# Designing a minibinder against bacterial shikimate kinase

Target, a bacterial shikimate kinase: MSVGAATRPASSGSVTTTRVLLTGMSGVGKSALLAALRERGWRTVDADEDGLVTEYPDRTDLHLAELEAILRQPRHDRPLIVAATGEGQGQLYPFVDHVVLLTAPWPVLEERLATRSGNAFGKEPGERERVRADVETYEPLLRRGADLVVDTSQVALEDLAEQIDALATQEDAR

Starting design, a 76-residue minibinder: NPFAALAGLLEPRVFRRLRRILRRLFERMRHTRGVEMRKRLYDSDGNELVFNLYFQPDRILVEFRGEFYEYTAADS

The predicted pose of the binder on its target:
């Protein structure tokens, strides 16, 4: 996984709506947040569910050209949030106004992964150890690229959605 | 360190802007925990000043250049 430290470009004098990249390891709550923001009028893209990734046993490759094209689309009247976690995601940072990282402590992630979708998590040899190692390896890198980090075990979904929604109004800049 | 100690480390306008940002965040996000924010401000020479904010009950911890400063209700 590659996490970029690139400075985000300033908007160039035309009316733009807010662009947010949402990232985080599996189990942190990205899908629930997207659903809540969709109800608040945000346009949402989920790279995993929308077919914008290719999965391998040892990595997730993002379809970067397609994701970049989505982020660069001409003016929309709704804010946009794109959820993506995978190799090369730092290449997307110049095209968003904010990078939001969702986290949760390993015990919480492990429990969420184990209980969803038929309890398949952890049944393959070494799966738990590999996923934990991935979290330990990549979360610090994701933190360096983020300007908002939220522990989803401590923040209610509605409060999190409200915080993200505030980014679209730009009132925090004042 | 108390938040006010930053006044001696920052240009006055940077300190006032940071204080205004923190006052608004403190009022909006009272009792929040589990949130971290990074704020970037610029001094008169254009140097980037990075502040990492950690939200805790009844305070915001402000990290600047490796040191921590505490913003509380007394600073509002």
């Amino acid at each position: 996984m590659s996490v970029g430290a690139a400075t985000r470009p300033a908007s160039s004098g035309s009316v733009t709506t807010t662009r947010v990249l949402l990232t985080g390891m599996s189990g942190v709550g990205k899908s629930a947040l997207l659903a809540a923001l969709r109800e608040r009028g945000w346009r949402t893209v989920d790279a995993d569910e929308d077919g914008l990734v290719t999965e391998y046993p040892d990595r997730t490759d993002l379809h970067l050209a397609e994701l970049e094209a989505i982020l660069r689309q001409p003016r929309h009247d709704r804010p946009l949030i794109v959820a993506a976690t995978g190799e090369g995601q730092g290449q997307l940072y110049p095209f968003v106004d904010h990078v939001v990282l969702l986290t949760a402590p390993w015990p919480v992630l492990e429990e969420r992964l184990a209980t969803r979708s038929g309890n398949a998590f952890g049944k393959e040899p070494g799966e738990r150890e590999r996923v934990r190692a991935d979290v330990e390896t990549y979360e610090p890198l994701l933190r360096r690229g983020a300007d908002l980090v939220v522990d989803t075990s401590q923040v209610a979904l509605e409060d999190l959605a409200e915080q993200i929604d505030a980014l679209a109004t730009q009132e925090d800049a004042r | 360190n108390p938040f006010a100690a930053l006044a001696g480390l920052l240009e006055p306008r940077v300190f006032r802007r940071l204080r205004r940002i923190l006052r608004r965040l403190f009022e909006r996000m009272r009792h929040t925990r589990g949130v971290e924010m990074r704020k970037r401000l610029y001094d008169s020479d254009g140097n980037e000043l990075v502040f990492n904010l950690y939200f805790q009950p009844d305070r915001i911890l402000v990290e600047f250049r490796g040191e921590f400063y505490e913003y509380t209700a007394a600073d509002s």

The site lies toward the target's C-terminus. It comprises a strand (L148 to D151), the loops on either side, a preceding helix carrying R143 and R144, and a following helix carrying Q163, A166, L167 and Q170.

In the starting design, binder residues G34 to R38 run along the target strand and pair with its backbone. V35 rests on target V150, M37 rests on L148, and E36 forms a salt bridge with R143. From the binder's second helix, M29 touches target Q163, while R17, R24 and R28 reach the stretch from E171 to A173.

All structures and binding effects described here are inferred by computation, and none has been observed experimentally. Each step makes one mutation in the incumbent, the best design so far, and is judged against it.

## The binder's helices and its pairing strand

Step 1 is A7R, in the binder's first helix, where the alanine has no lasting contact with the target. The mutation is predicted to be tolerated, with little change either way, and the incumbent stays. The arginine also makes no steady contact, which probably explains its indifference. Elsewhere, binder R24 picks up a salt bridge with target D172, to no evident benefit.

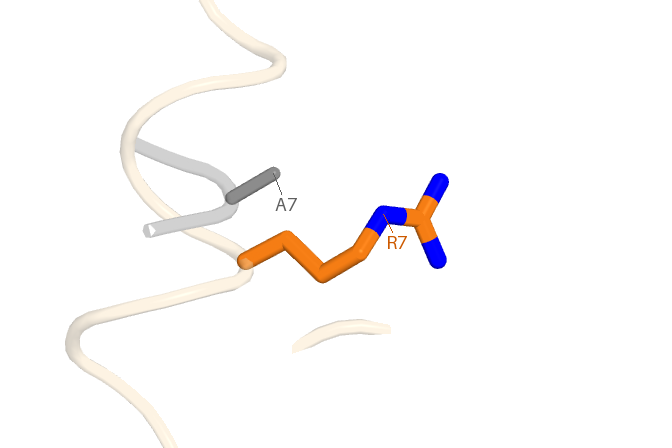
A7R, with no target residue near enough to draw; close-ups show the old side chain in gray, the new one in orange and target residues in blue. The close-ups each come from a single predicted structure, whose polar contacts are dashed; only those that persist from model to model count as bonds in the text.

Step 2, R38Q, alters the binder's first strand. The arginine hydrogen-bonds to the backbone of target R144 and A146, lies against D147 and pairs with it backbone to backbone. The variant is a far poorer predicted binder and is dropped. The model cannot place it on the target with confidence, so its contacts are unknown. Arginine is long and offers several hydrogen-bond donors to backbone carbonyls, and the shorter, neutral glutamine probably cannot anchor this end of the strand in the same way.

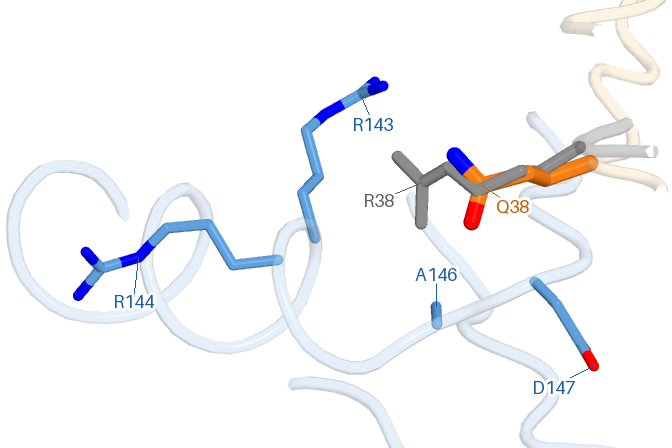
R38Q, shown with target R143, R144, A146 and D147.

Step 3 reverses a charge on the binder's second helix with E27R, replacing a glutamate that does not steadily touch the target. This is computed to be favorable, and the variant becomes the incumbent. R27 has no steady partner either, so direct contacts do not account for the gain. A longer-range attraction to the target's acidic C-terminal region is one possibility.

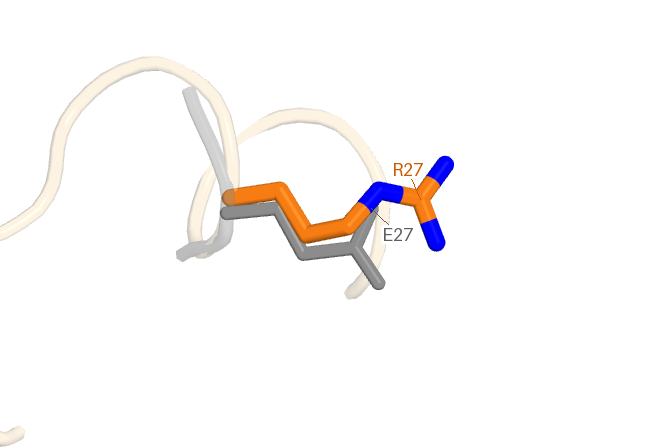
E27R, with no target residue within drawing distance.

Step 4 is G34R, in the binder loop leading into the strand, where the glycine shares a backbone hydrogen bond with target D151. It is predicted to be severely damaging and is discarded. No reliable bound arrangement emerges for this variant. Glycine can adopt backbone angles that other residues find costly, and it needs almost no room; either property may matter here.

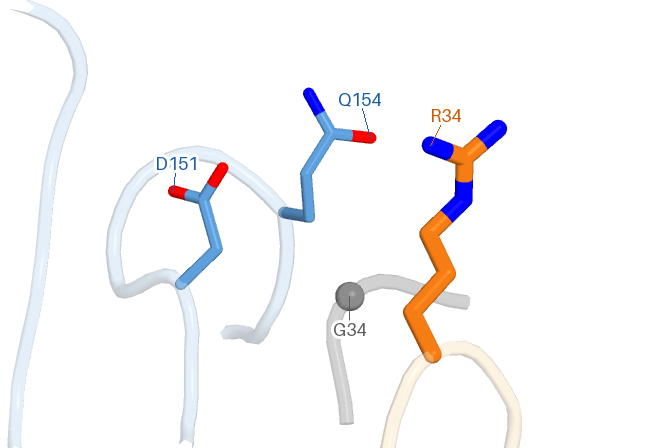
G34R, shown with target D151 and Q154.

## The helix-to-helix face

Step 5 makes R28I on the binder's second helix. In the incumbent, this arginine lies against target A166. The result is a better predicted binder, which takes over as the incumbent. Isoleucine nestles against target Q163, A166, L167 and Q170, and binder T32 gains a hydrogen bond to Q163. On the strand, binder E36 and R38 lose their packing against target V149 and D147, respectively. A compact hydrophobic side chain seems to suit this patch, where alanine, leucine and the methylene groups of the glutamines offer a largely nonpolar surface.

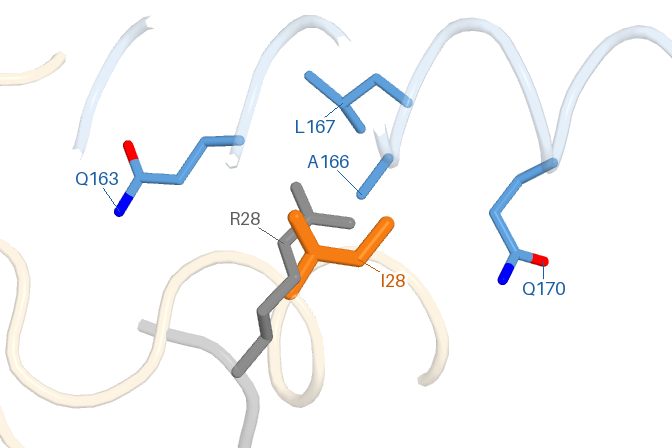
R28I, shown with target Q163, A166, L167 and Q170.

Step 6, R24K, exchanges one basic residue for another at a binder position that now only grazes target Q170. The swap is computed to be about neutral and is not kept. Lysine brushes Q170 just as lightly, and binder I28 loses its own contact with that residue. Such a peripheral position apparently has little preference between the two side chains.

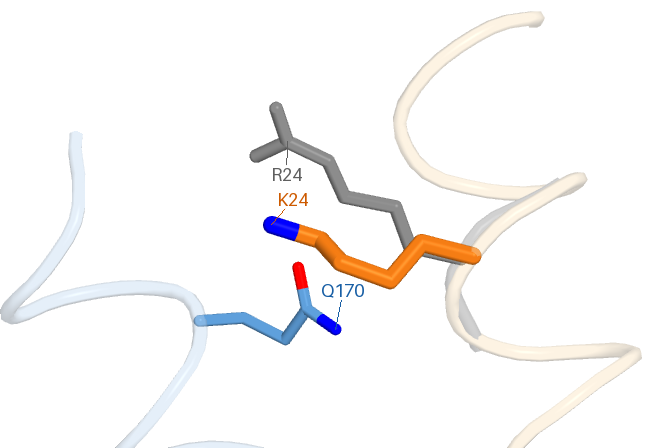
R24K, shown with target Q170.

Step 7 is M29F, replacing a binder methionine that rests on target Q163. The mutation is predicted to be advantageous and joins E27R and R28I in the incumbent. Phenylalanine keeps the Q163 contact and also reaches target L167. Its broad, rigid ring probably covers this surface better than the flexible methionine, extending the hydrophobic patch beside I28.

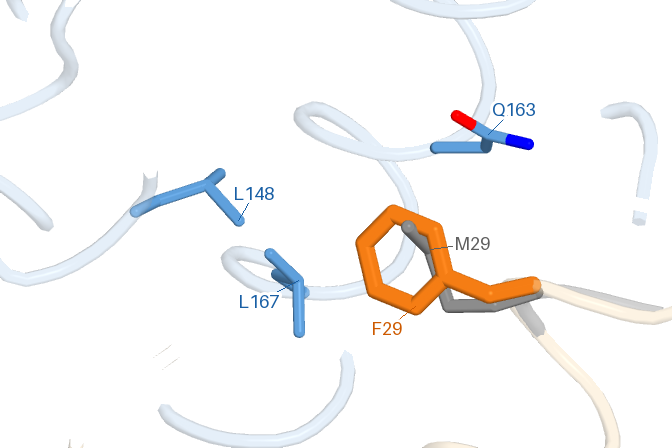
M29F, shown with target L148, Q163 and L167.

Step 8, L25W, enlarges a leucine one helical turn away that makes only glancing contact with target L167. This is computed to be strongly unfavorable, so the leucine stays. The tryptophan does settle against L167, but binder F29 loses its contact with the same residue. The bulky indole may crowd the space between the helices and displace a better-fitting neighbor.

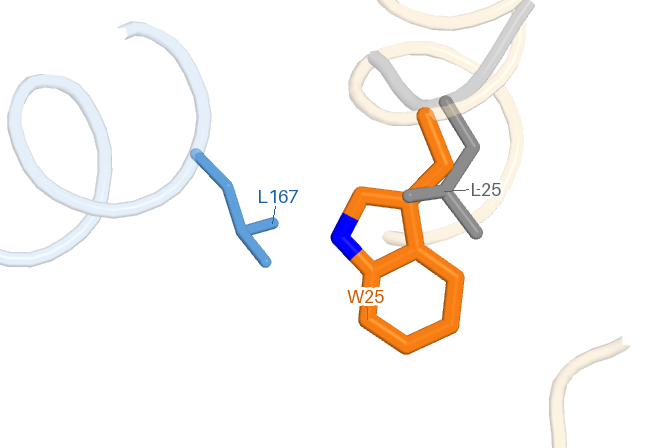
L25W, shown with target L167.

## The connecting loop and the helix before it

Step 9 puts proline in place of the binder glycine that hydrogen-bonds to the backbone of target D151. G34P is a much poorer predicted binder and is rejected. Proline presses against target D151 and Q154, and binder T32 now touches V155, but the backbone hydrogen bond is gone. Proline has no amide hydrogen to donate and tightly restricts the backbone, so it may both interrupt the pairing and distort the loop.

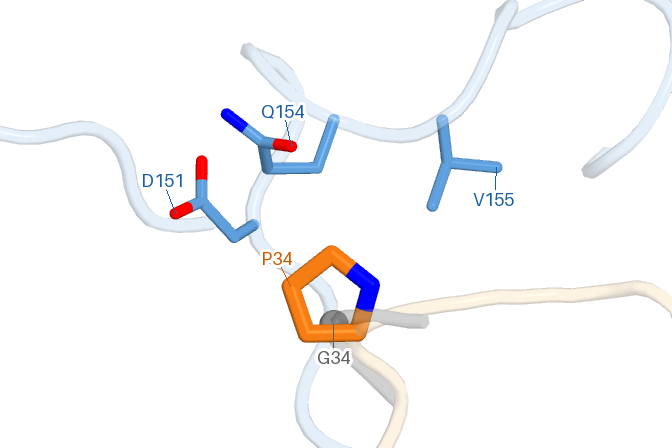
G34P, shown with target D151, Q154 and V155.

In step 10, I28P changes the binder isoleucine that sits against target Q163, A166 and L167. The mutation is predicted to be very damaging, and I28 remains. Proline keeps the A166 contact and has a backbone hydrogen bond with Q163, but no longer reaches L167. Binder R24 trades its packing on target Q170 for a backbone hydrogen bond and comes close to the like-charged target R174. Lost hydrophobic coverage and proline's tendency to break helices are both plausible causes.

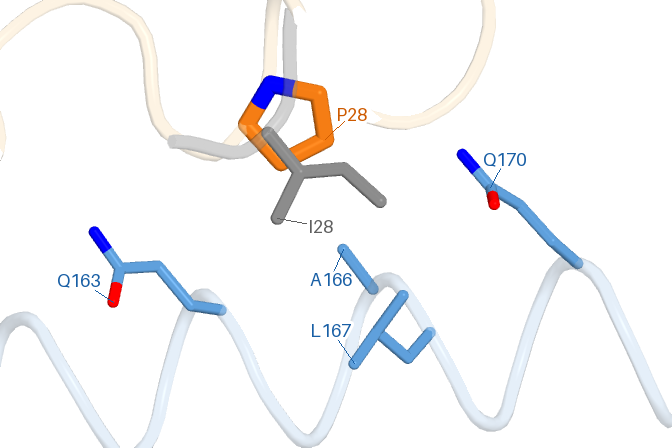
I28P, shown with target Q163, A166, L167 and Q170.

Step 11 is G34I, again at the binder glycine paired with target D151. It is computed to be highly unfavorable and is not adopted. Isoleucine retains the backbone hydrogen bond and adds packing against target D151 and Q154. Losing that bond therefore cannot be the general explanation at this position. More likely, the loop needs a conformation or a close approach that a side chain hinders.

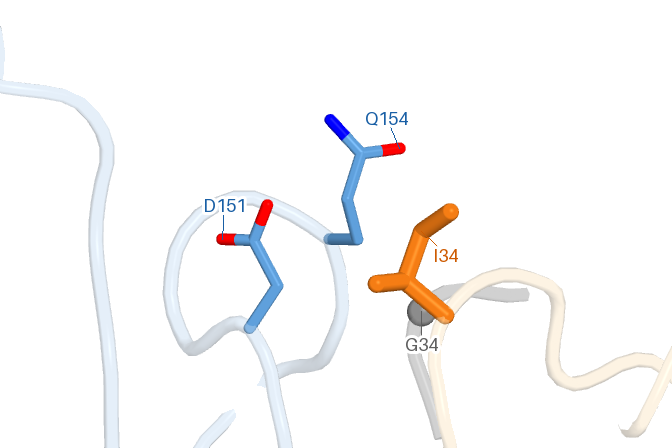
G34I, shown with target D151 and Q154.

Step 12 repeats G34R, now in a design carrying I28 and F29, where the glycine still bonds to the backbone of target D151. The variant is a poorer predicted binder, by a smaller margin than in step 4, and is set aside. This time it has a defined pose: arginine keeps the backbone bond, lies against target D151 and Q154, and forms a salt bridge with D151. Even a complementary charge does not appear to repay the loss of glycine's flexibility or small size.

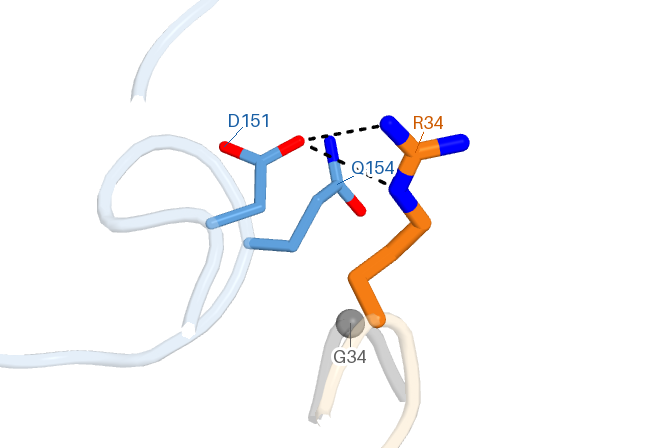
G34R in the design carrying I28 and F29, shown with target D151 and Q154.

## The strand's far end and the hydrophobic patch

Step 13, R40Y, changes a residue farther along the binder strand that has no persistent contact with the target. It is predicted to be tolerated without a clear gain, leaving the incumbent as it is. Tyrosine finds no steady partner either, although binder M37 now touches target L167. Position 40 seems to lie beyond the working part of the strand.

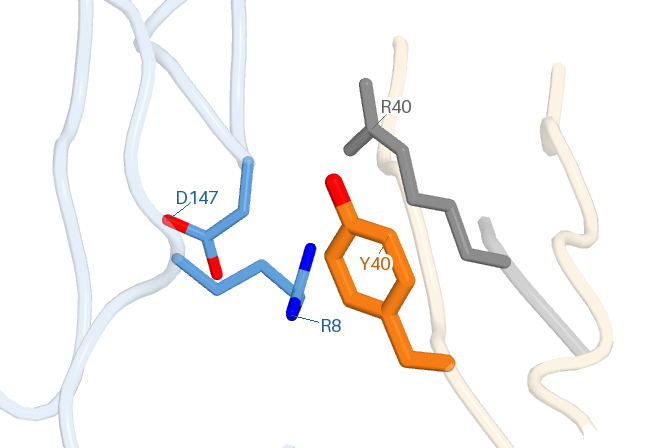
R40Y, shown with target R8 and D147.

Step 14 is I28M, at the binder isoleucine that covers target Q163, A166 and L167. The change is computed to be unfavorable and is not carried forward. Methionine holds on to A166 and L167 but gives up Q163, and binder F29 loses L167. Hydrophobicity alone is apparently not enough: the branched, less flexible isoleucine may fit the patch better and help to seat its neighbor.

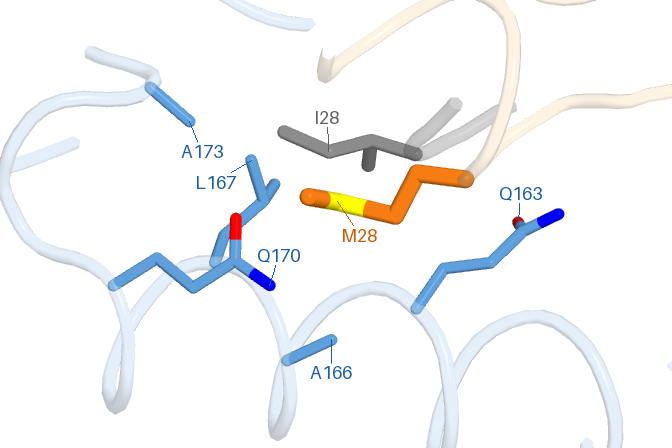
I28M, shown with target Q163, A166, L167, Q170 and A173.

Step 15, F29W, enlarges the binder ring that rests on target Q163 and L167. Predicted binding is essentially unchanged, and the incumbent keeps its phenylalanine. Tryptophan preserves both contacts, extends to target L148 and hydrogen-bonds to Q163, while binder R24 gains a backbone hydrogen bond with target Q170. There appears to be room for a larger aromatic here, though the added contacts bring no clear advantage.

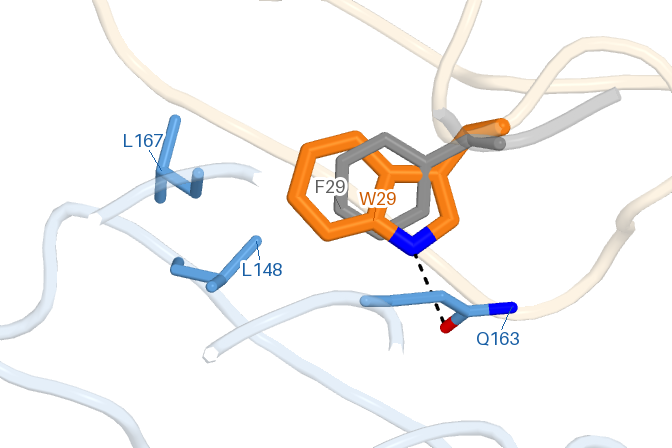
F29W, shown with target L148, Q163 and L167.

## The resulting design

The best design overall carries E27R, R28I and M29F. It is a far better predicted binder than the starting design, and its interface is modelled with confidence.

Final sequence: NPFAALAGLLEPRVFRRLRRILRRLFRIFRHTRGVEMRKRLYDSDGNELVFNLYFQPDRILVEFRGEFYEYTAADS

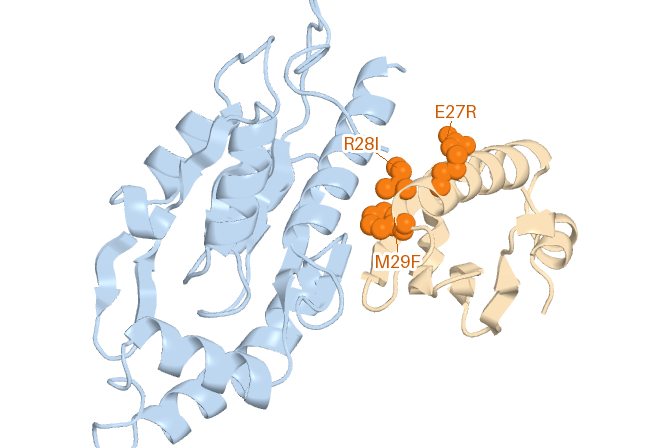
The whole final complex, with the target in pale blue, the binder in pale orange and the side chains that differ from the start as orange spheres.

## What this target wants from a binder

The predictions favor a strand paired along target D147 to D151, held by backbone hydrogen bonds from binder G34, E36 and R38. Position 34 does best as glycine, ahead of arginine, proline and isoleucine. At the other end, arginine at 38 reaches the backbone of target R144 and A146, and glutamine is a poor substitute. Between them, V35 and M37 cover target V150 and L148, and E36 pairs with R143, though these side chains were not varied.

Against target Q163, A166 and L167, the predictions favor well-fitted hydrophobic residues: isoleucine at binder position 28, and phenylalanine or tryptophan at 29. Binder T32 adds a hydrogen bond to Q163. Away from direct contact, arginine is preferred to glutamate at 27, while the substitutions tried at 7, 24 and 40 make little difference.

The changes to avoid, on these predictions, are a side chain at 34, loss of the arginine at 38, proline or methionine at 28, and tryptophan's bulk at 25. Added contacts are a weak guide when they come at the expense of the loop's shape or a neighbor's packing.